The target is a histidine kinase from Bacteroidales, possibly a single domain of the full protein. The site in question combines a helical surface, carrying both aliphatic and polar side chains, with a neighboring loop that contains a proline and a tryptophan.

Target sequence: MKYGTLLVIDDNPSILTALKICLGNTFERILTLPRPDTAPMLLQQEQVDLILLDMNFSLGVNSGQDGLLWLRTFRRLHAHIPVVLITAFADVQLAIKGLKSGAADFVTKPWDNDELIRTLKDAIDRSQEVETLESIETTHIHKVVDQCHGNISRAAELLGITRQTLYAKLKR

Starting design, a 69-residue minibinder: SAEMRRREKEAGIQFFYQVVKGIAQNGQLTPDKERELREAFRDFQRQYMSEEAVAAAWQDILAKVAALL

In silico complex, binder last:
Amino acid sequence: MKYGTLLVIDDNPSILTALKICLGNTFERILTLPRPDTAPMLLQQEQVDLILLDMNFSLGVNSGQDGLLWLRTFRRLHAHIPVVLITAFADVQLAIKGLKSGAADFVTKPWDNDELIRTLKDAIDRSQEVETLESIETTHIHKVVDQCHGNISRAAELLGITRQTLYAKLKR
Amino acid sequence: SAEMRRREKEAGIQFFYQVVKGIAQNGQLTPDKERELREAFRDFQRQYMSEEAVAAAWQDILAKVAALL
Repeated sequence: MKYGTLLVIDDNPSILTALKICLGNTFERILTLPRPDTAPMLLQQEQVDLILLDMNFSLGVNSGQDGLLWLRTFRRLHAHIPVVLITAFADVQLAIKGLKSGAADFVTKPWDNDELIRTLKDAIDRSQEVETLESIETTHIHKVVDQCHGNISRAAELLGITRQTLYAKLKR
Repeated sequence: SAEMRRREKEAGIQFFYQVVKGIAQNGQLTPDKERELREAFRDFQRQYMSEEAVAAAWQDILAKVAALL
């Protein structure tokens, strides 16, 4: 059984070749890009189910900061597409920052192939879970409260509910 | 730096070892895939090693994987 479409972004053609070979039986289609700057256009034109983003191994123009910028961009523009990061073991701090910025997971080089495959499958499976109305509501409520810097009265006003109702929803 | 390049050399060897191991353990290492991986390994590693050293490292990878099968 094959998963859908994987987009791999890495500026090293040898890495792209190896990944296409090792993941070829897992995904129906593997798209590769040497740089992330054309990815937004590709994502508008192609159904992509997962992005595998190499942040630091061979990126000649980026520091880890460029990789984090692109991660945030993909998450903002295509929040339904999970992003898994590839990092070197020496860049654990970058991996932590990536997870805090919305990456679905990360994999350190070198990896075990079966663990890589499992990580990618799990990220897609989690992204396709059906959310309950309560889960969607809870996420939206916390977002609005955060935008109001914790001001419950203002958040309740923006949400169109009473302060008492907002307190009850935050406790659940 | 010299330390950074040494780490990159070693990381590349381990990366290709893991790829070859995973494919071979699943019975999927065809002669065509092996050739493709060897060429990718050579292209990746030549910035860190001589051609003779690259060829030796590749044979070492194959031997280590074969010992696991």

All structures and effects on binding described here are computed by a model, not measured. Each variant is compared with the parent, the best design up to that point.

The first variant changes Asn26 to Lys in helix 1 of the starting design, which has no reliable placement on the target from which to read contacts. The substitution is predicted to stabilize the complex greatly and is carried forward. Lys26 has no consistent target partner in this structure, so its contacts do not explain the gain.

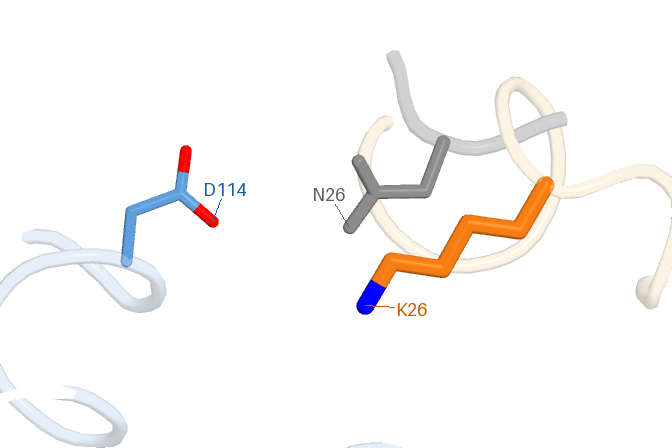
Asn26 to Lys near target Asp114, with the old side chain in gray, the new one in orange and the target residue in blue. Here and below, any dashes link polar atoms that lie close in one sampled model; the discussion ignores those that don't recur across predictions.

Ile23 to Leu alters a helix 1 residue that rests against target Ile21 and Cys22. The predicted effect is destabilizing. Leucine keeps only the Cys22 contact, suggesting that isoleucine's branching fits this patch better.

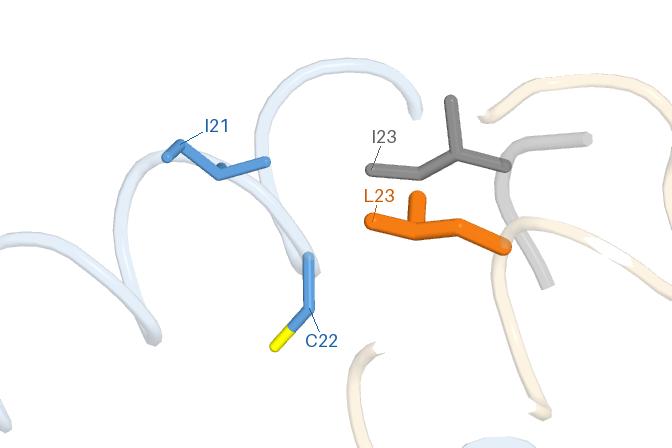
Ile23 to Leu beside target Ile21 and Cys22.

Gln18 to Thr replaces a helix 1 side chain that grazes target Asp112 and Asn113. This is predicted to destabilize the complex severely, and the binder's placement becomes uncertain. Threonine branches next to the backbone, which may suit this helical position poorly.

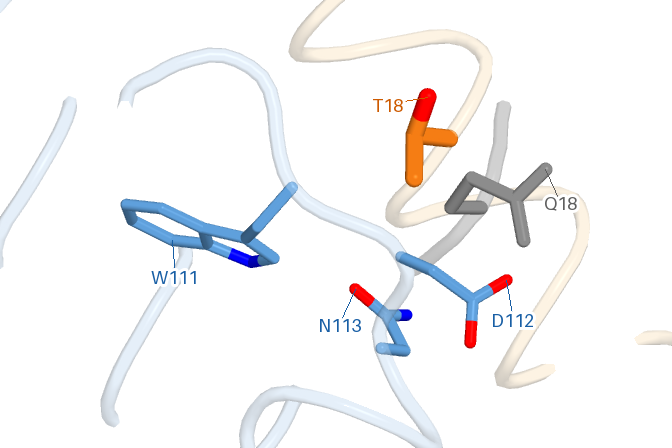
Gln18 to Thr with target Trp111, Asp112 and Asn113.

Gln18 to Phe puts an aromatic ring at the same light contact. A large loss of stability is predicted, with no dependable binding geometry. The ring may be too bulky or too nonpolar for this edge of the target loop.

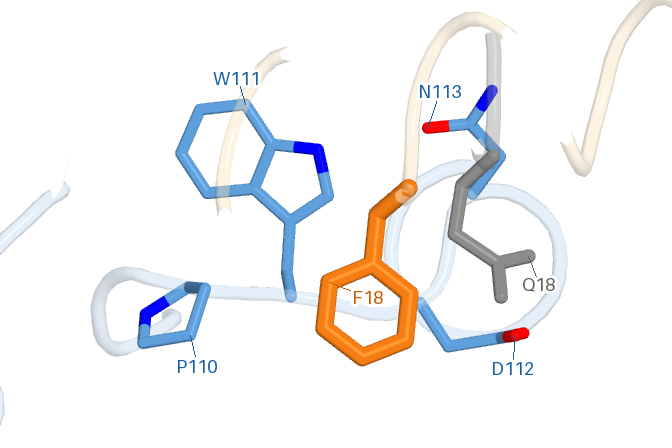
Gln18 to Phe beside target residues Pro110 through Asn113.

Gln18 to Ala trims that side chain to a methyl group. The modelled complex is destabilized, though less than with threonine or phenylalanine. Alanine brushes target Trp111 and Asn113; it probably fits the space but offers no polar group.

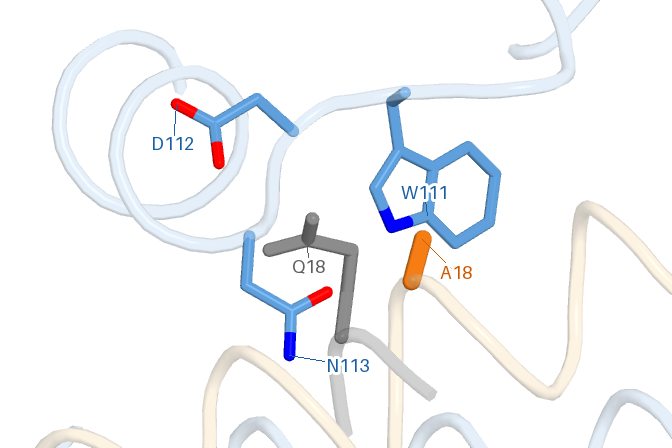
Gln18 to Ala with target Trp111, Asp112 and Asn113.

In helix 2, Ala40 to Leu enlarges a residue that lies against target Ser14 and Thr17 and makes a backbone hydrogen bond to that serine. The substitution is predicted to destabilize the complex sharply. The binder has no clear placement, plausibly because the helices approach too closely here to admit leucine.

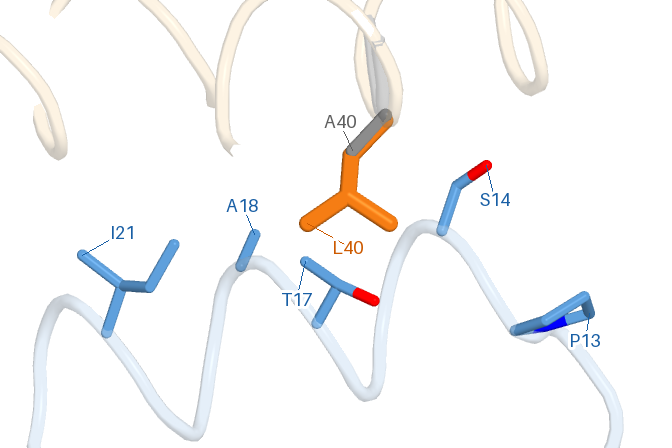
Ala40 to Leu, overlaid on the parent's pose, near target Ser14, Thr17 and Ala18.

Gln28 to Thr changes a binder loop residue that leans on target Asn25 and hydrogen-bonds to it. Predicted stability falls steeply, and the docking becomes uncertain. Threonine is probably too short to reproduce the amide's contact.

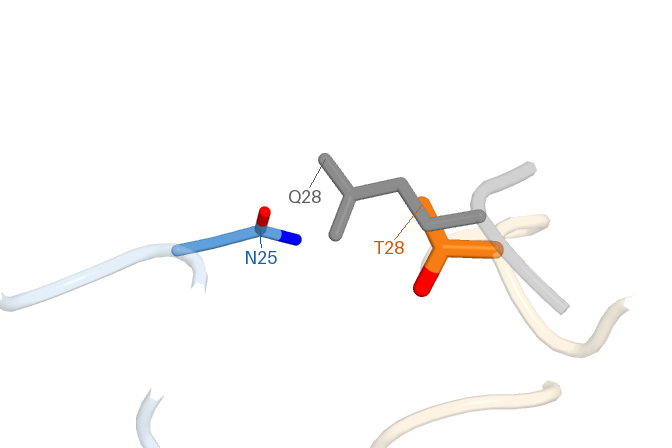
Gln28 to Thr beside target Asn25.

Ala11 to Val and Gln18 to Asn come together in helix 1, where the alanine has no regular contact and the glutamine skims target Asp112 and Asn113. The pair is predicted to stabilize the complex, and both join the parent. Val11 meets target Lys109, while Asn18 hydrogen-bonds to the backbone of target Trp111 and makes a backbone hydrogen bond to Asn113. Binder Phe16 loses contact with target Ala18. The added packing, the shorter amide's reach or both could explain the gain.

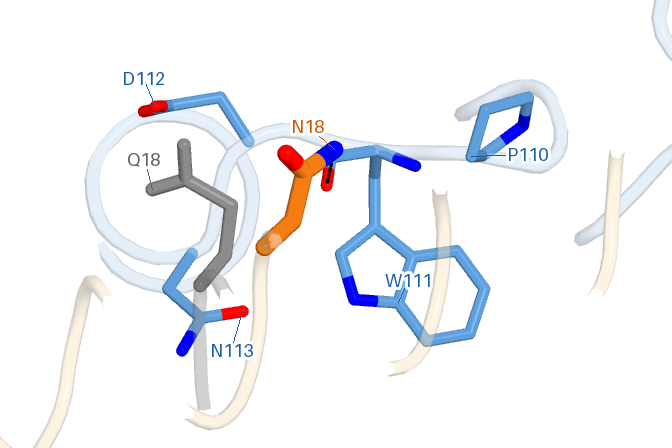
Gln18 to Asn beside target residues Pro110 through Asn113.

Phe15 to Gln removes a helix 1 ring that sits against target Ile15, Ala18 and Trp111. Strong stabilization is predicted, making this variant the parent. Gln15 lies against target Pro110 and Trp111 and hydrogen-bonds to the tryptophan's backbone. Binder Val19 gains contact with Trp111, binder Phe44 adds a backbone hydrogen bond to target Ser14, and binder Val19 and Leu37 both leave target Ala18. Removing the bulky ring may let the helices settle into a better fit.

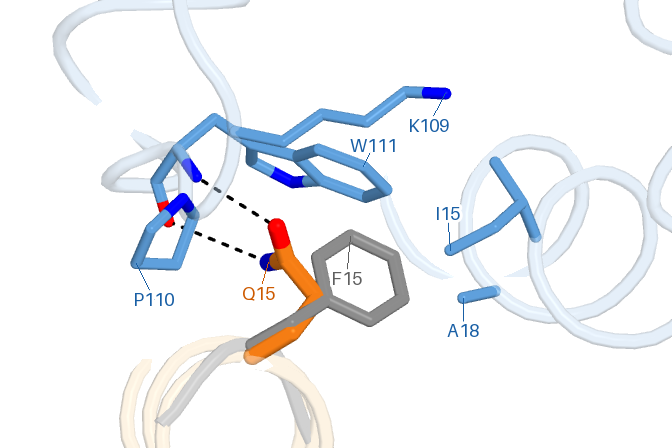
Phe15 to Gln among target Ile15, Ala18, Pro110 and Trp111.

Leu37 to Trp enlarges a helix 2 residue in contact with target Ile21. It is predicted to destabilize the complex heavily. No reliable arrangement emerges, perhaps because there is no room for an indole against the target helix.

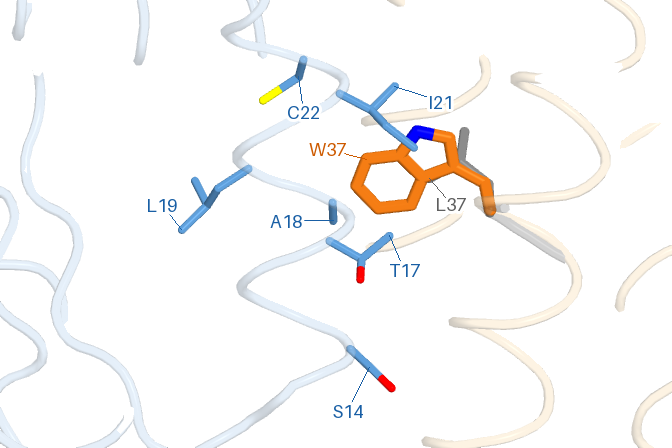
Leu37 to Trp, overlaid on the parent's pose, near target Thr17, Ala18 and Ile21.

Lys33 to Ala shortens another helix 2 neighbor of target Ile21. The computed complex is far less stable. The binder adopts a different pose, with Ala33 just reaching target Val92, so lysine's long aliphatic stem may help hold the parent's orientation.

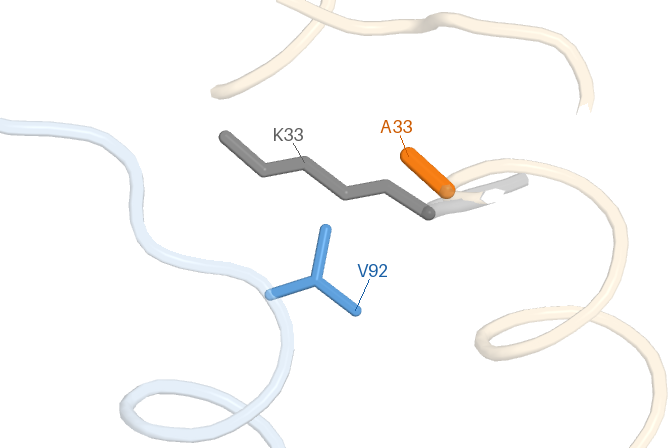
Lys33 to Ala near target Val92, with the parent overlaid on the variant's pose.

Glu36 to Val and Asp43 to Ser remove two acids from helix 2, the first in faint contact with target Thr17 and Ile21, the second with target Ser14. Predicted stability is essentially unchanged, and the parent stays. Val36 rests on Ile21, while Ser43 only grazes Ser14. Binder Phe16 regains target Ala18 as binder Ile23 loses target Cys22, changes that may offset each other.

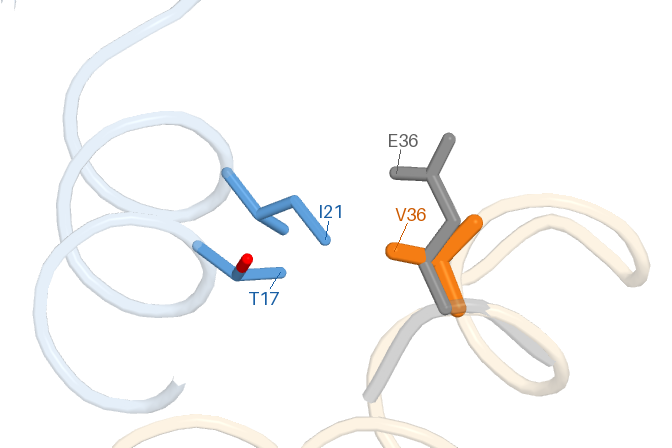
Glu36 to Val beside target Thr17 and Ile21.

Phe16 to Tyr and Asn18 to His alter helix 1 residues that respectively contact target Ser14 and hydrogen-bond to the backbone of target Trp111. Together they are predicted to destabilize the complex greatly. Tyr16 touches target Ser14 and Ala18, His18 meets target Pro110 without the former hydrogen bond, and binder Phe44 loses target Ile15. The missing bond is a plausible cause, but neither substitution is tested alone.

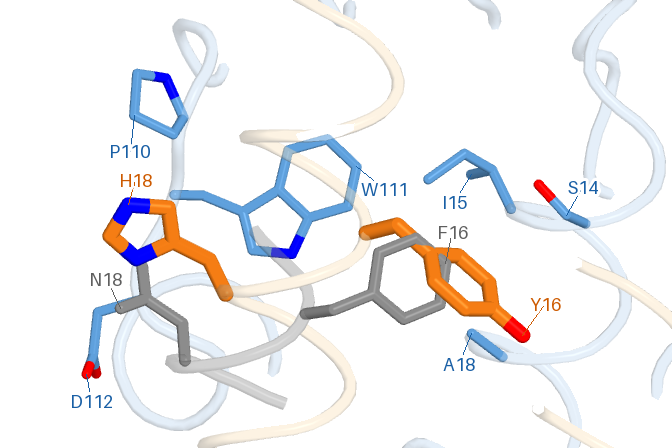
Phe16 to Tyr and Asn18 to His with target Ser14, Ala18, Pro110 and Trp111.

Ile23 to Leu is combined with Asp43 to Pro; in this parent the isoleucine contacts target Cys22 and the aspartate brushes target Ser14. The prediction is a much less stable complex with no settled geometry. Leucine alone is unfavorable in an earlier parent, and proline may add to the cost by disrupting helix 2.

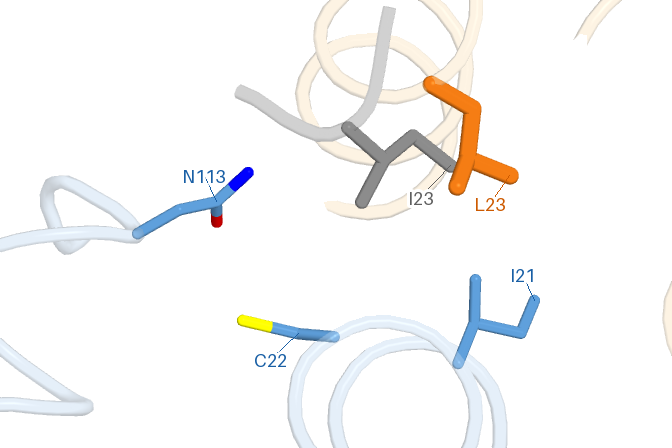
Ile23 to Leu with target Ile21, Cys22 and Asn113.

Arg7 to Phe changes a residue early in helix 1 that just reaches target Phe89. The effect on modelled stability is neutral, and the substitution is not kept. Phe7 finds no lasting partner, suggesting that the position is peripheral.

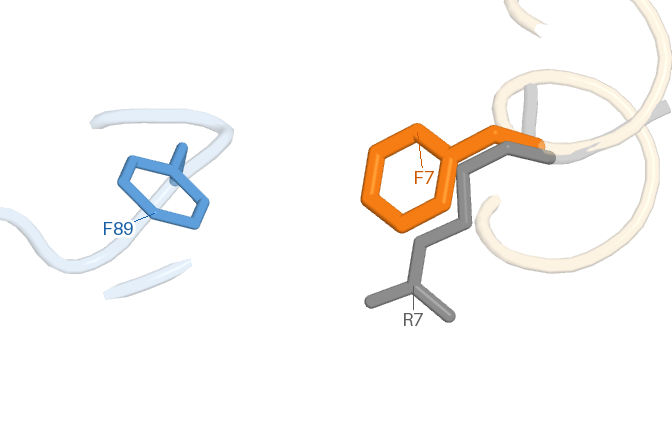
Arg7 to Phe near target Phe89.

Gln15 to Leu is paired with Asp43 to Gln. The parent's glutamine contacts target Pro110 and Trp111, bonding to the latter's backbone, and its aspartate skims target Ser14. The complex is predicted to be about as stable as before, so the parent stands. Leu15 lies against target Ile15, Pro110 and Trp111, while Gln43 remains marginal. Extra nonpolar contact may compensate for the lost hydrogen bond.

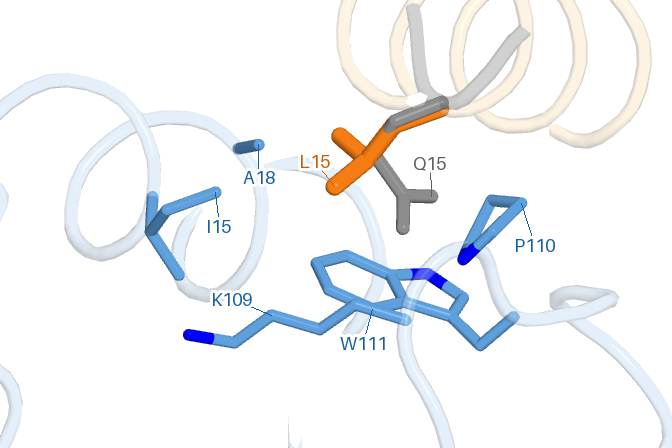
Gln15 to Leu among target Ile15, Pro110 and Trp111.

Gln15 to Val, on its own, replaces the same partner of target Pro110 and Trp111. Predicted stability holds level, and the parent is retained. Valine touches the same target residues as leucine. Binder Val11, Phe16 and Asn18 regain contacts with target Lys109, Ala18 and Asn113, respectively, while binder Ile23 loses target Cys22. Glutamine's hydrogen bond thus appears dispensable, and its advantage over phenylalanine more likely reflects size or shape.

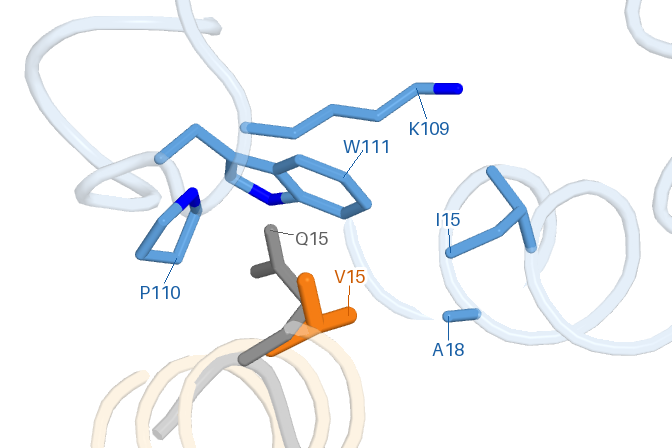
Gln15 to Val among target Ile15, Pro110 and Trp111.

The best design overall carries Ala11 to Val, Phe15 to Gln, Gln18 to Asn and Asn26 to Lys. It is predicted to form a far more stable complex than the start, with a confidently modelled interface.

Its sequence: SAEMRRREKEVGIQQFYNVVKGIAQKGQLTPDKERELREAFRDFQRQYMSEEAVAAAWQDILAKVAALL

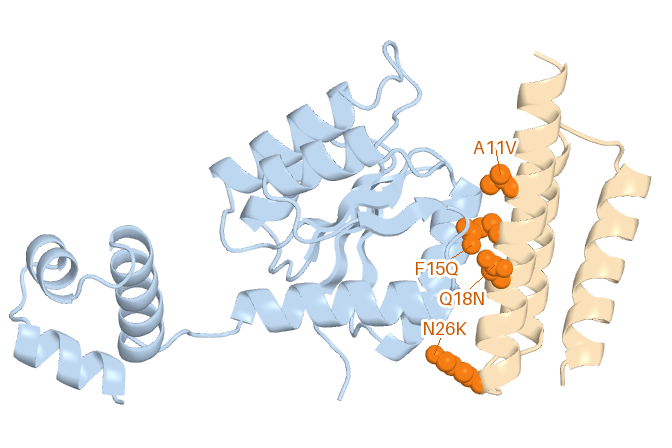
The whole final complex, with the target in pale blue, the binder in pale orange and side chains that differ from the start as orange spheres.

The predictions favor a binder whose first helix follows the target's Pro110 and Trp111 loop with modestly sized side chains. Binder Val11, Gln14 and Gln15 cover the proline, while Gln15 and Val19 meet the tryptophan. Position 15 accepts glutamine, valine or, in a paired substitution, leucine, and does much worse with phenylalanine. Position 18 appears to prefer an amide, with asparagine bonding to the loop backbone. Threonine, phenylalanine and alanine are disfavored there, and histidine is suspect. Farther along, isoleucine is preferred over leucine at position 23, against target Cys22. Lys26 forms a salt bridge with target Asp114 in the final model, a possible reason to keep a positive charge there.

Against the target's helical face, the predictions favor a long amide at binder position 28 for target Asn25, and the aliphatic reach of Lys33 and Leu37 for target Ile21. They also favor a small Ala40 against target Ser14 and Thr17, while binder Phe44, which is never varied, covers target Asn12, Ser14 and Ile15. Binder positions 7, 36 and 43 look more tolerant, although proline at 43 remains a risk. The changes to avoid on this face are shortening positions 28 or 33 and adding bulk at 37 or 40.